# Side-chain replacements in a minibinder for chloramphenicol phosphotransferase

The surface covered by this binder lay on bacterial chloramphenicol phosphotransferase, where strands, a helix and neighboring loops came together. It offered a mixture of aliphatic side chains, aromatic rings and exposed loop backbone to the binder, a helical protein of 87 residues.

Target sequence: MDVIYLNGPSSAGKTSLARALQSLLPGYYLHIGIDMLIEMMPEKANRWSAPEPCDGFTWQAVRLPTGDLGMRVRAGPYGSQIAGAFHAVVATLLSTGHRLIIDDVANGISEVQIWLDELRHYAICTVGVVCALDELIKREATRGDRKTGSAAEQFYRVHTGVNYDLMVDTTHHTATQCANKVVEHIKHLPLV

Starting binder sequence: SLPMIELIQASNRISEELLEQAAAGNDGEDDGAADDPEANAMLAPFDAEDRAFARQGVESLREEHPDDPAVGRAVRRELRRLARLDQ

Co-folded model of the target and the binder:
């Protein structure tokens, strides 16, 4: 398996799952996500304190399907360049022989399909990391480092239309239990 | 509400069937959203939170197919079916 692609909301537990997978999988997997590239950006490019037009990333207020107010990350032109750089870094790591755990918060099938097309020559396992809405909201509130309504917005958006190879539920299972499910799935795939 | 894995799978099936109906030209025929027993059976296990999840999936088809009027009609019909269950 060249790529394990994790998709789900930011508070769904993907980082803990990726670390558990790195521990359980044979060989070495690098963990990479868009947040790592965002951390490289100059602070002046972004507006994280309040929604405000900028070249990097900011918040955008949106209406949820419930009618409630949610928050979505919005990219300006430089933010879009960084999003593209994330795909280029992934491609480079794979082309140099590395195996990856990709940690994504995708815009549903439209963004996941871009990955599937780009990575079509590699062995990829797509994993939906699912978590109940009320648990995501609790995790967001406990952390205190995220905009209120961000977890709810991602809950409704990130899985839309995606047909995963498997899904794991972090509401009722630990990161290790979810990682064991992924590893068992990969063991039963035809390798030839 | 449905377990999340079942909710995602059911929501995706609704969206896939809408795209199939639009591609086949069945999106605008007189099959009435309220009188489609197969479509109504798919929604039977959905509570209000599950229907909100499904609404987002159906709405996203319009954004993915902005220039396809058959998809637009199928989406509007399904949104009306979902809205009737919310009353």

All structures and binding outcomes described here were predicted by computation, and none was checked by experiment.

In the starting model, the binder met the target with helices 1 and 3. On helix 1, Met4, Ile5, Ile8 and Gln9 lay over a patch formed by target Val130, Phe155, His159 and Met167, while Asn12 and Glu16 made hydrogen bonds to the target loop running from Gly161 to Asn163. On helix 3, Ala52, Phe53, Arg55 and Gln56 faced target Pro65, Phe155 and Tyr156. Each mutant was made from, and compared with, the working design, meaning the best sequence up to that point.

## 1. I8V

The replacement I8V gave a far poorer predicted binder than the starting design. Binder Ile8, on helix 1, had rested against target Val130, His159 and Met167. Valine keeps the branching of isoleucine but is a carbon shorter, so it may have covered this patch less well in this sequence. The mutant could not be placed reliably on the target, leaving that explanation uncertain.

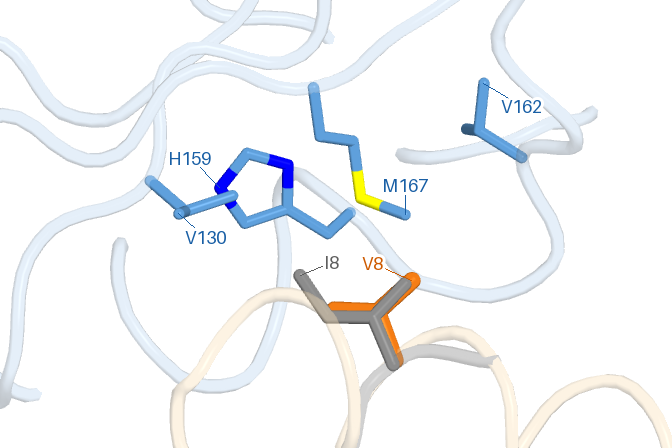
I8V is overlaid on the earlier design's pose, with the old side chain in gray, the new one in orange, and target Val130, His159, Val162 and Met167 in blue. Dashes in these pictures mark polar contacts in a single prediction; the text counts only contacts that most of the models share.

## 2. F53V

With F53V, predicted affinity fell sharply. The ring of binder Phe53 had reached from helix 3 to target Phe155 and Tyr156, whereas the mutant had no dependable binding pose. Aromatic rings offer one another broad surfaces for packing, which a small aliphatic side chain probably could not supply.

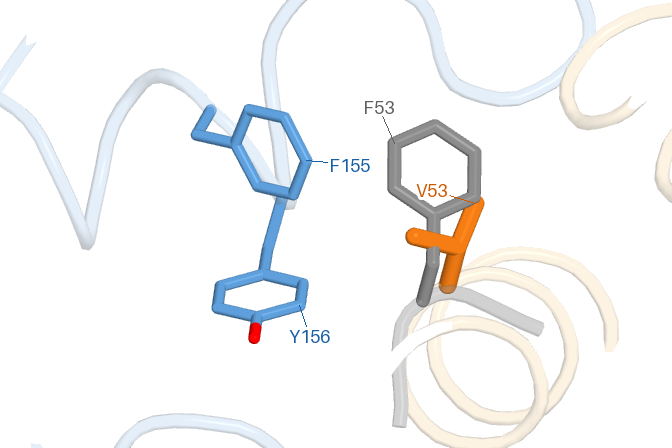
F53V is shown beside target Phe155 and Tyr156.

## 3. R55L

R55L, also on helix 3, was strongly disfavored by the calculation. Binder Arg55 had formed a hydrogen bond to the backbone of target Pro65. A leucine side chain cannot make such a bond, so a tether to this loop was plausibly lost, although the modelled complex was too uncertain to show the new contacts.

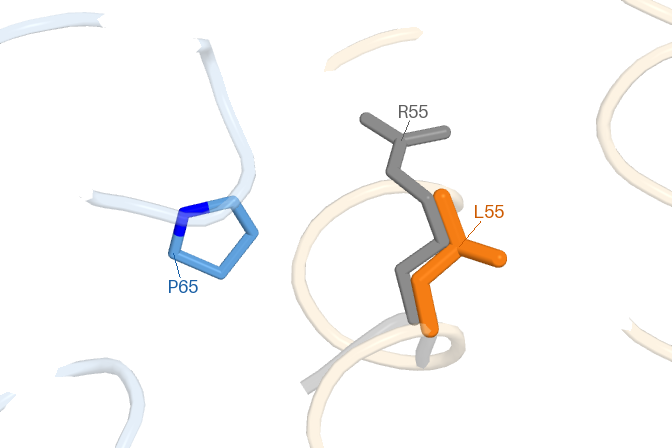
R55L appears next to target Pro65.

## 4. F53E

The F53E mutant was predicted to bind much more weakly. It put a carboxylate where the binder's ring had met target Phe155 and Tyr156, and no convincing arrangement of the complex emerged. Like valine, glutamate lacks an aromatic surface, and drawing its charge out of water may have added a further cost.

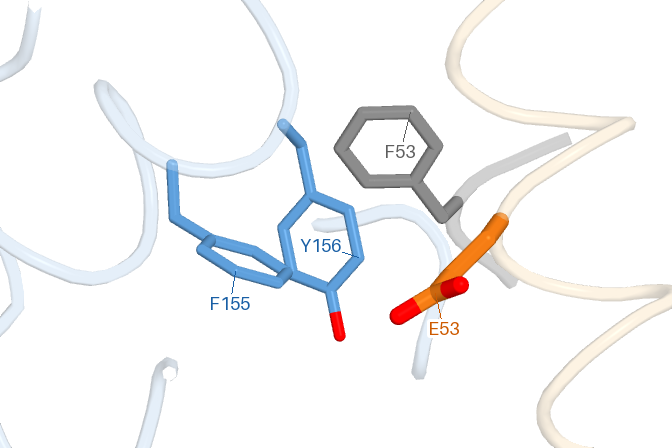
F53E is superimposed on the earlier design's pose near target Phe155 and Tyr156.

## 5. I8L

Predicted binding was greatly reduced by I8L. Leucine matches isoleucine in size and is similarly hydrophobic, but it branches one carbon farther from the backbone. That shape may have fitted poorly where binder Ile8 had touched target Val130, His159 and Met167. There was no trustworthy pose in which to check this.

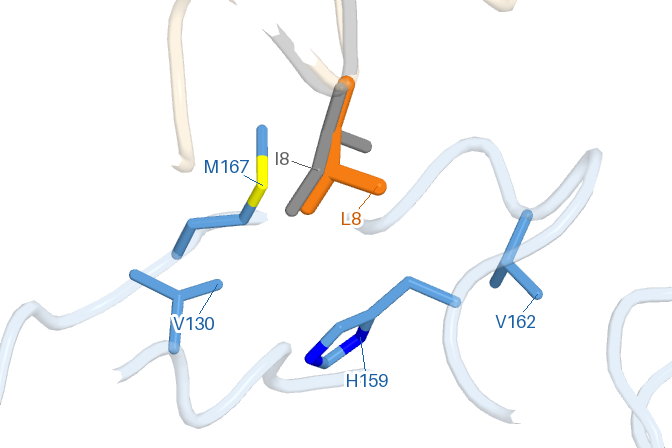
I8L is laid onto the earlier design's pose among target Val130, His159, Val162 and Met167.

## 6. N12Y

N12Y produced a much poorer predicted binder, so the starting sequence remained the working design. Binder Asn12, on helix 1, had sat against target Gly161 and hydrogen-bonded to the backbone of Gly161 and Val162. A compact amide suits exposed backbone because it can both donate and accept hydrogen bonds. Tyrosine was probably too large to reproduce that geometry, and the mutant's position on the target was unresolved.

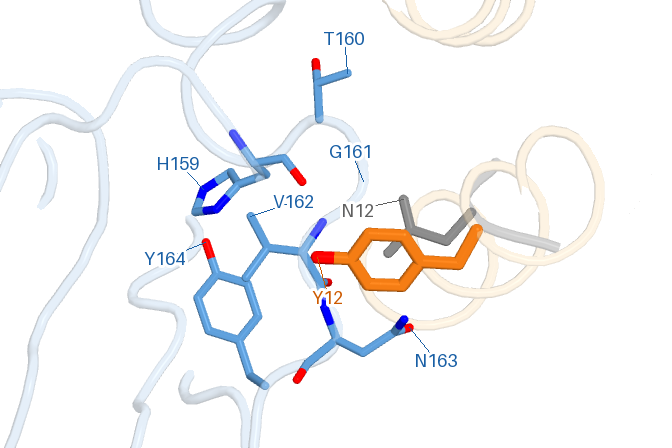
N12Y is overlaid on the earlier design's pose beside the target segment from His159 to Tyr164.

## 7. F53Y

F53Y improved predicted binding, and this mutant became the working design. Binder Tyr53 lay against target Phe155 and Tyr156, just as phenylalanine had. Unlike valine and glutamate, it preserved the ring, supporting the inference that this site preferred an aromatic partner. The contacts did not explain why the added hydroxyl helped.

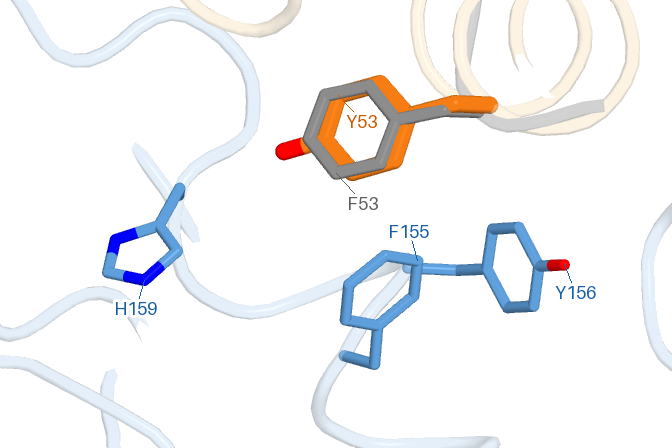
F53Y is shown with target Phe155, Tyr156 and His159.

## 8. N12L

Predicted affinity fell steeply when N12L was made in the new working design. Leucine resembles asparagine in outline, but its side chain could not replace the hydrogen bonds from binder Asn12 to the backbone of target Gly161 and Val162. No reliable pose was found. The result suggested that position 12 needed suitable polar groups as well as a modest size.

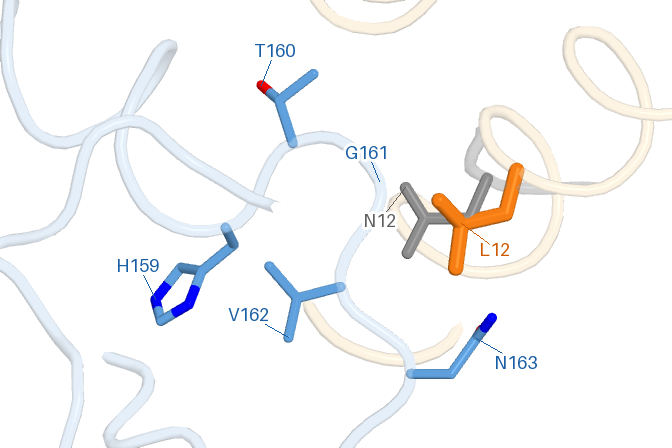
N12L is placed on the earlier design's pose alongside target residues His159 through Asn163.

## 9. I8V

I8V, now made alongside binder Tyr53, was favored by the calculation and joined the working design. Binder Val8 kept the contacts with target His159 and Met167 but no longer reached Val130. Meanwhile, binder Met4 gained contacts with target Cys131 and Ala132, so the shorter side chain may have let helix 1 settle differently.

The same replacement had been strongly disfavored in mutant 1, which differed from this one only at position 53. Perhaps tyrosine steadied the interface enough for that adjustment to pay off. Whatever the mechanism, the predicted effect of a replacement on one helix depended on a residue on another.

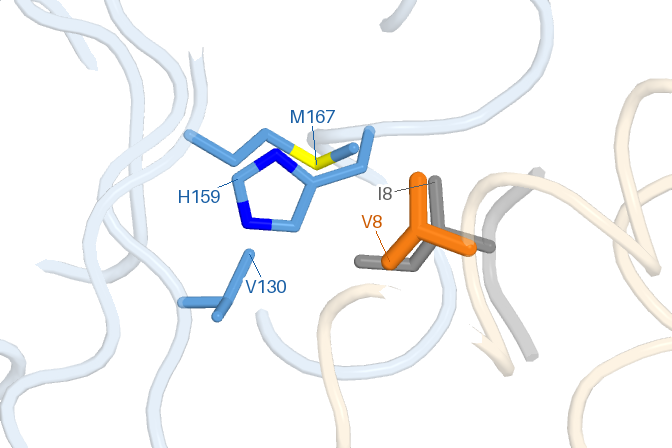
I8V is seen with target Val130, His159 and Met167.

## 10. V8M

The V8M mutant was predicted to bind far more weakly than the working design. Binder Met8 reached target Val130 as well as His159 and Met167, and binder Asn12 gained a hydrogen bond to target Asn163. However, binder Met4 lost its contacts with target Cys131 and Ala132. The longer, more flexible side chain may have undone the seating that valine allowed, at a cost that the new contacts did not repay.

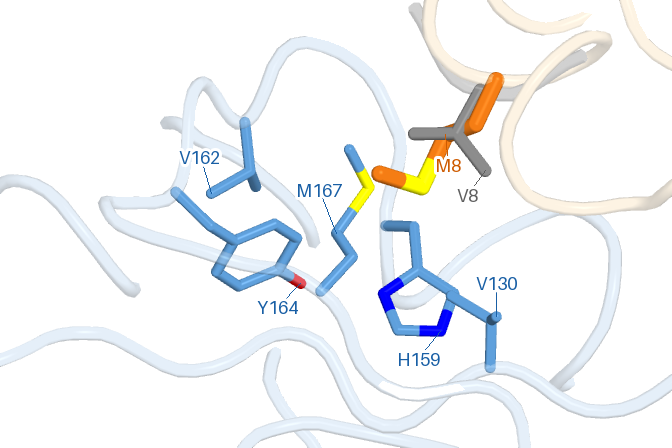
V8M is drawn among target Val130, His159, Val162, Tyr164 and Met167.

## 11. N12H

The calculation strongly disfavored N12H. Histidine can donate and accept hydrogen bonds, but its ring is bulkier than an amide and positions its polar atoms differently. It probably could not match the fit of binder Asn12 to target Gly161 and Val162. As with tyrosine and leucine at this position, the model gave no credible placement of the binder.

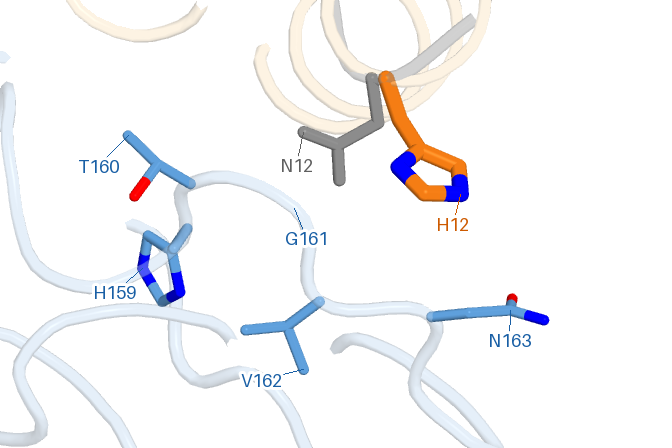
N12H is superimposed on the earlier design's pose near target His159, Thr160, Gly161, Val162 and Asn163.

## 12. A52L

A52L left predicted binding essentially unchanged and was not carried forward. In the working design, Ala52 on helix 3 only grazed target Pro65, Thr66 and Tyr156. Leucine made firmer contact with Pro65 and Thr66, so there was room for a larger side chain, but the extra packing against this loop apparently brought little net benefit.

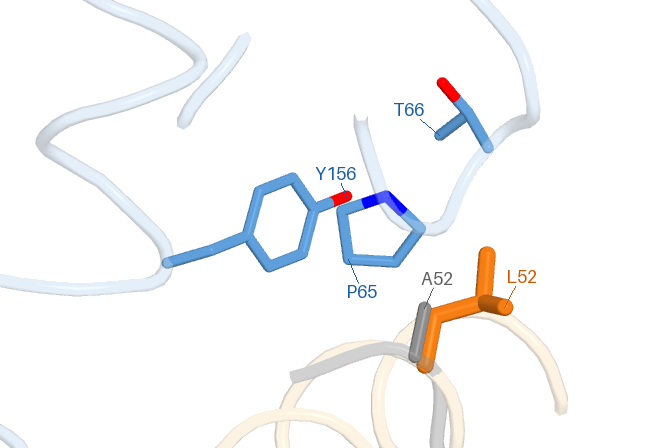
A52L is shown facing target Pro65, Thr66 and Tyr156.

## 13. S11T

With S11T, predicted affinity stayed about the same, and the working design kept its serine. Neither residue at this position on binder helix 1 touched the target consistently. A neutral outcome was reasonable for a replacement that retained the hydroxyl and added only a methyl group outside the contact surface.

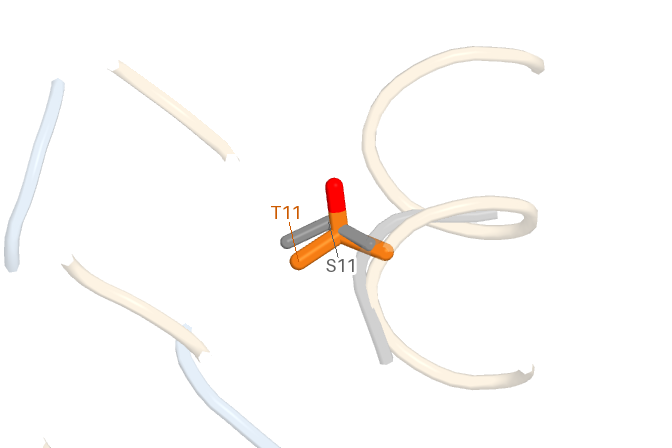
S11T is shown with no target residue near enough to be drawn.

## 14. I5L

I5L made the design a far poorer predicted binder. At this position on binder helix 1, isoleucine and leucine both lay against target Met167 and Asp169, but in the mutant binder Val8 lost its contact with target His159. Moving the branch point may have shifted the helix enough to loosen the packing one turn away, even though the replaced residue kept its partners.

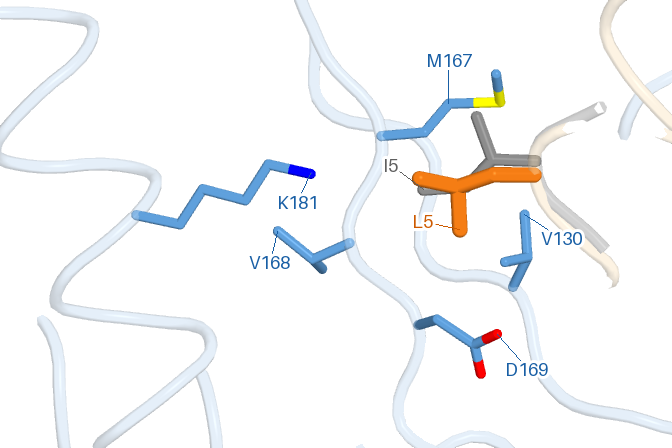
I5L appears with target Val130, Met167, Val168, Asp169 and Lys181.

## 15. S15R

Predicted affinity rose with S15R, which was taken into the working design. Binder Ser15, on helix 1, had made no persistent contact with the target, whereas arginine reached Thr160 and Gly161 in the target loop already engaged by binder Asn12. The modelled contacts were packing interactions, so the benefit more likely came from the reach of the long side chain than from any specific charge pairing.

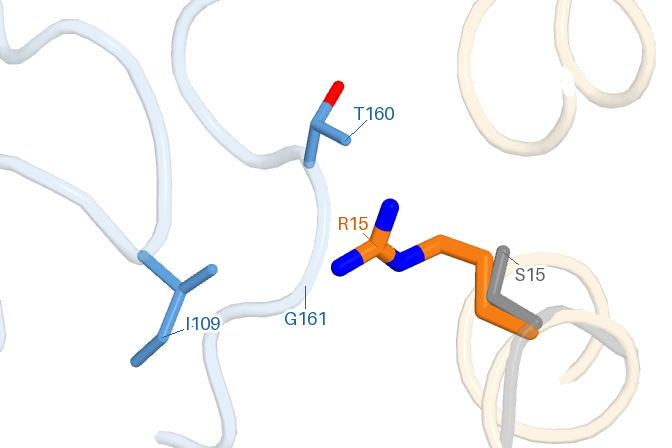
S15R is drawn near target Ile109, Thr160 and Gly161.

## 16. M4K

M4K greatly reduced predicted binding and was not kept. Binder Met4, near the start of helix 1, had touched target Val130, Cys131, Ala132 and Phe155. Lysine retained only Val130 and Phe155, and new contacts from binder Ile5 to target Val130 and from binder Ala52 to target Pro65 did not compensate. Its hydrocarbon stem could partly imitate methionine, but its charged tip probably suited this largely nonpolar patch poorly.

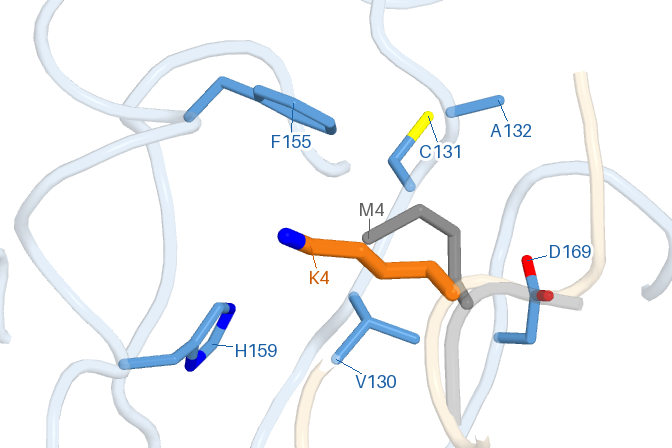
M4K is shown among target Val130, Cys131, Ala132, Phe155, His159 and Asp169.

## The final design and the target's preferences

The best design overall was mutant 15, which carried F53Y, I8V and S15R. It was predicted to bind far more tightly than the starting design, and its interface was modelled with confidence.

Final binder sequence: SLPMIELVQASNRIREELLEQAAAGNDGEDDGAADDPEANAMLAPFDAEDRAYARQGVESLREEHPDDPAVGRAVRRELRRLARLDQ

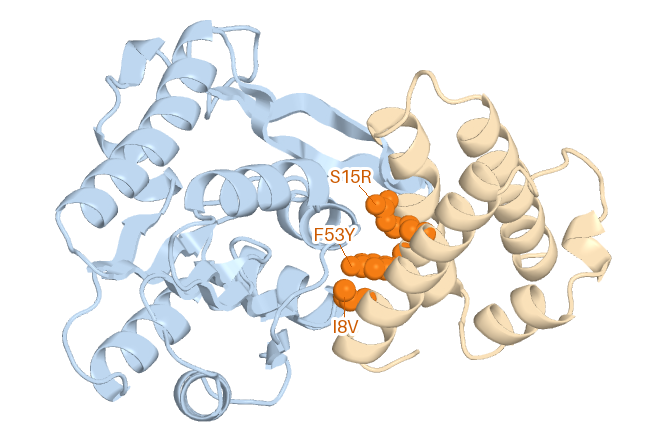
The whole final complex is shown with the target in pale blue, the binder in pale orange, and the side chains changed by I8V, S15R and F53Y as orange spheres.

Over the patch around target Val130, Phe155, His159 and Met167, the predictions favored nonpolar side chains of particular shapes on binder helix 1: methionine at position 4, isoleucine at 5 and a beta-branched residue at 8. Valine was preferred at 8 when Tyr53 was present, and isoleucine when Phe53 was. Lysine at 4, leucine at 5 or 8, and methionine at 8 were all strongly disfavored in the sequences where they were tried.

Along the target loop from Thr160 to Asn163, the calculation favored the small amide of binder Asn12 for bonding to the backbone, with the long side chain of Arg15 packed nearby. Tyrosine, leucine and histidine were each replacements to avoid at position 12. Binder Glu16 also bonded to this loop, though its contribution was not tested, nor were those of binder Gln9 and Gln56.

On helix 3, the predictions favored an aromatic ring at position 53, preferably tyrosine, against target Phe155 and Tyr156, and a hydrogen-bond donor, Arg55, for the backbone of target Pro65. Extra bulk at binder position 52 made little difference. The changes to avoid on this helix were exchanging the ring for a small or charged side chain and exchanging the donor for a nonpolar one, each of which sharply lowered predicted affinity.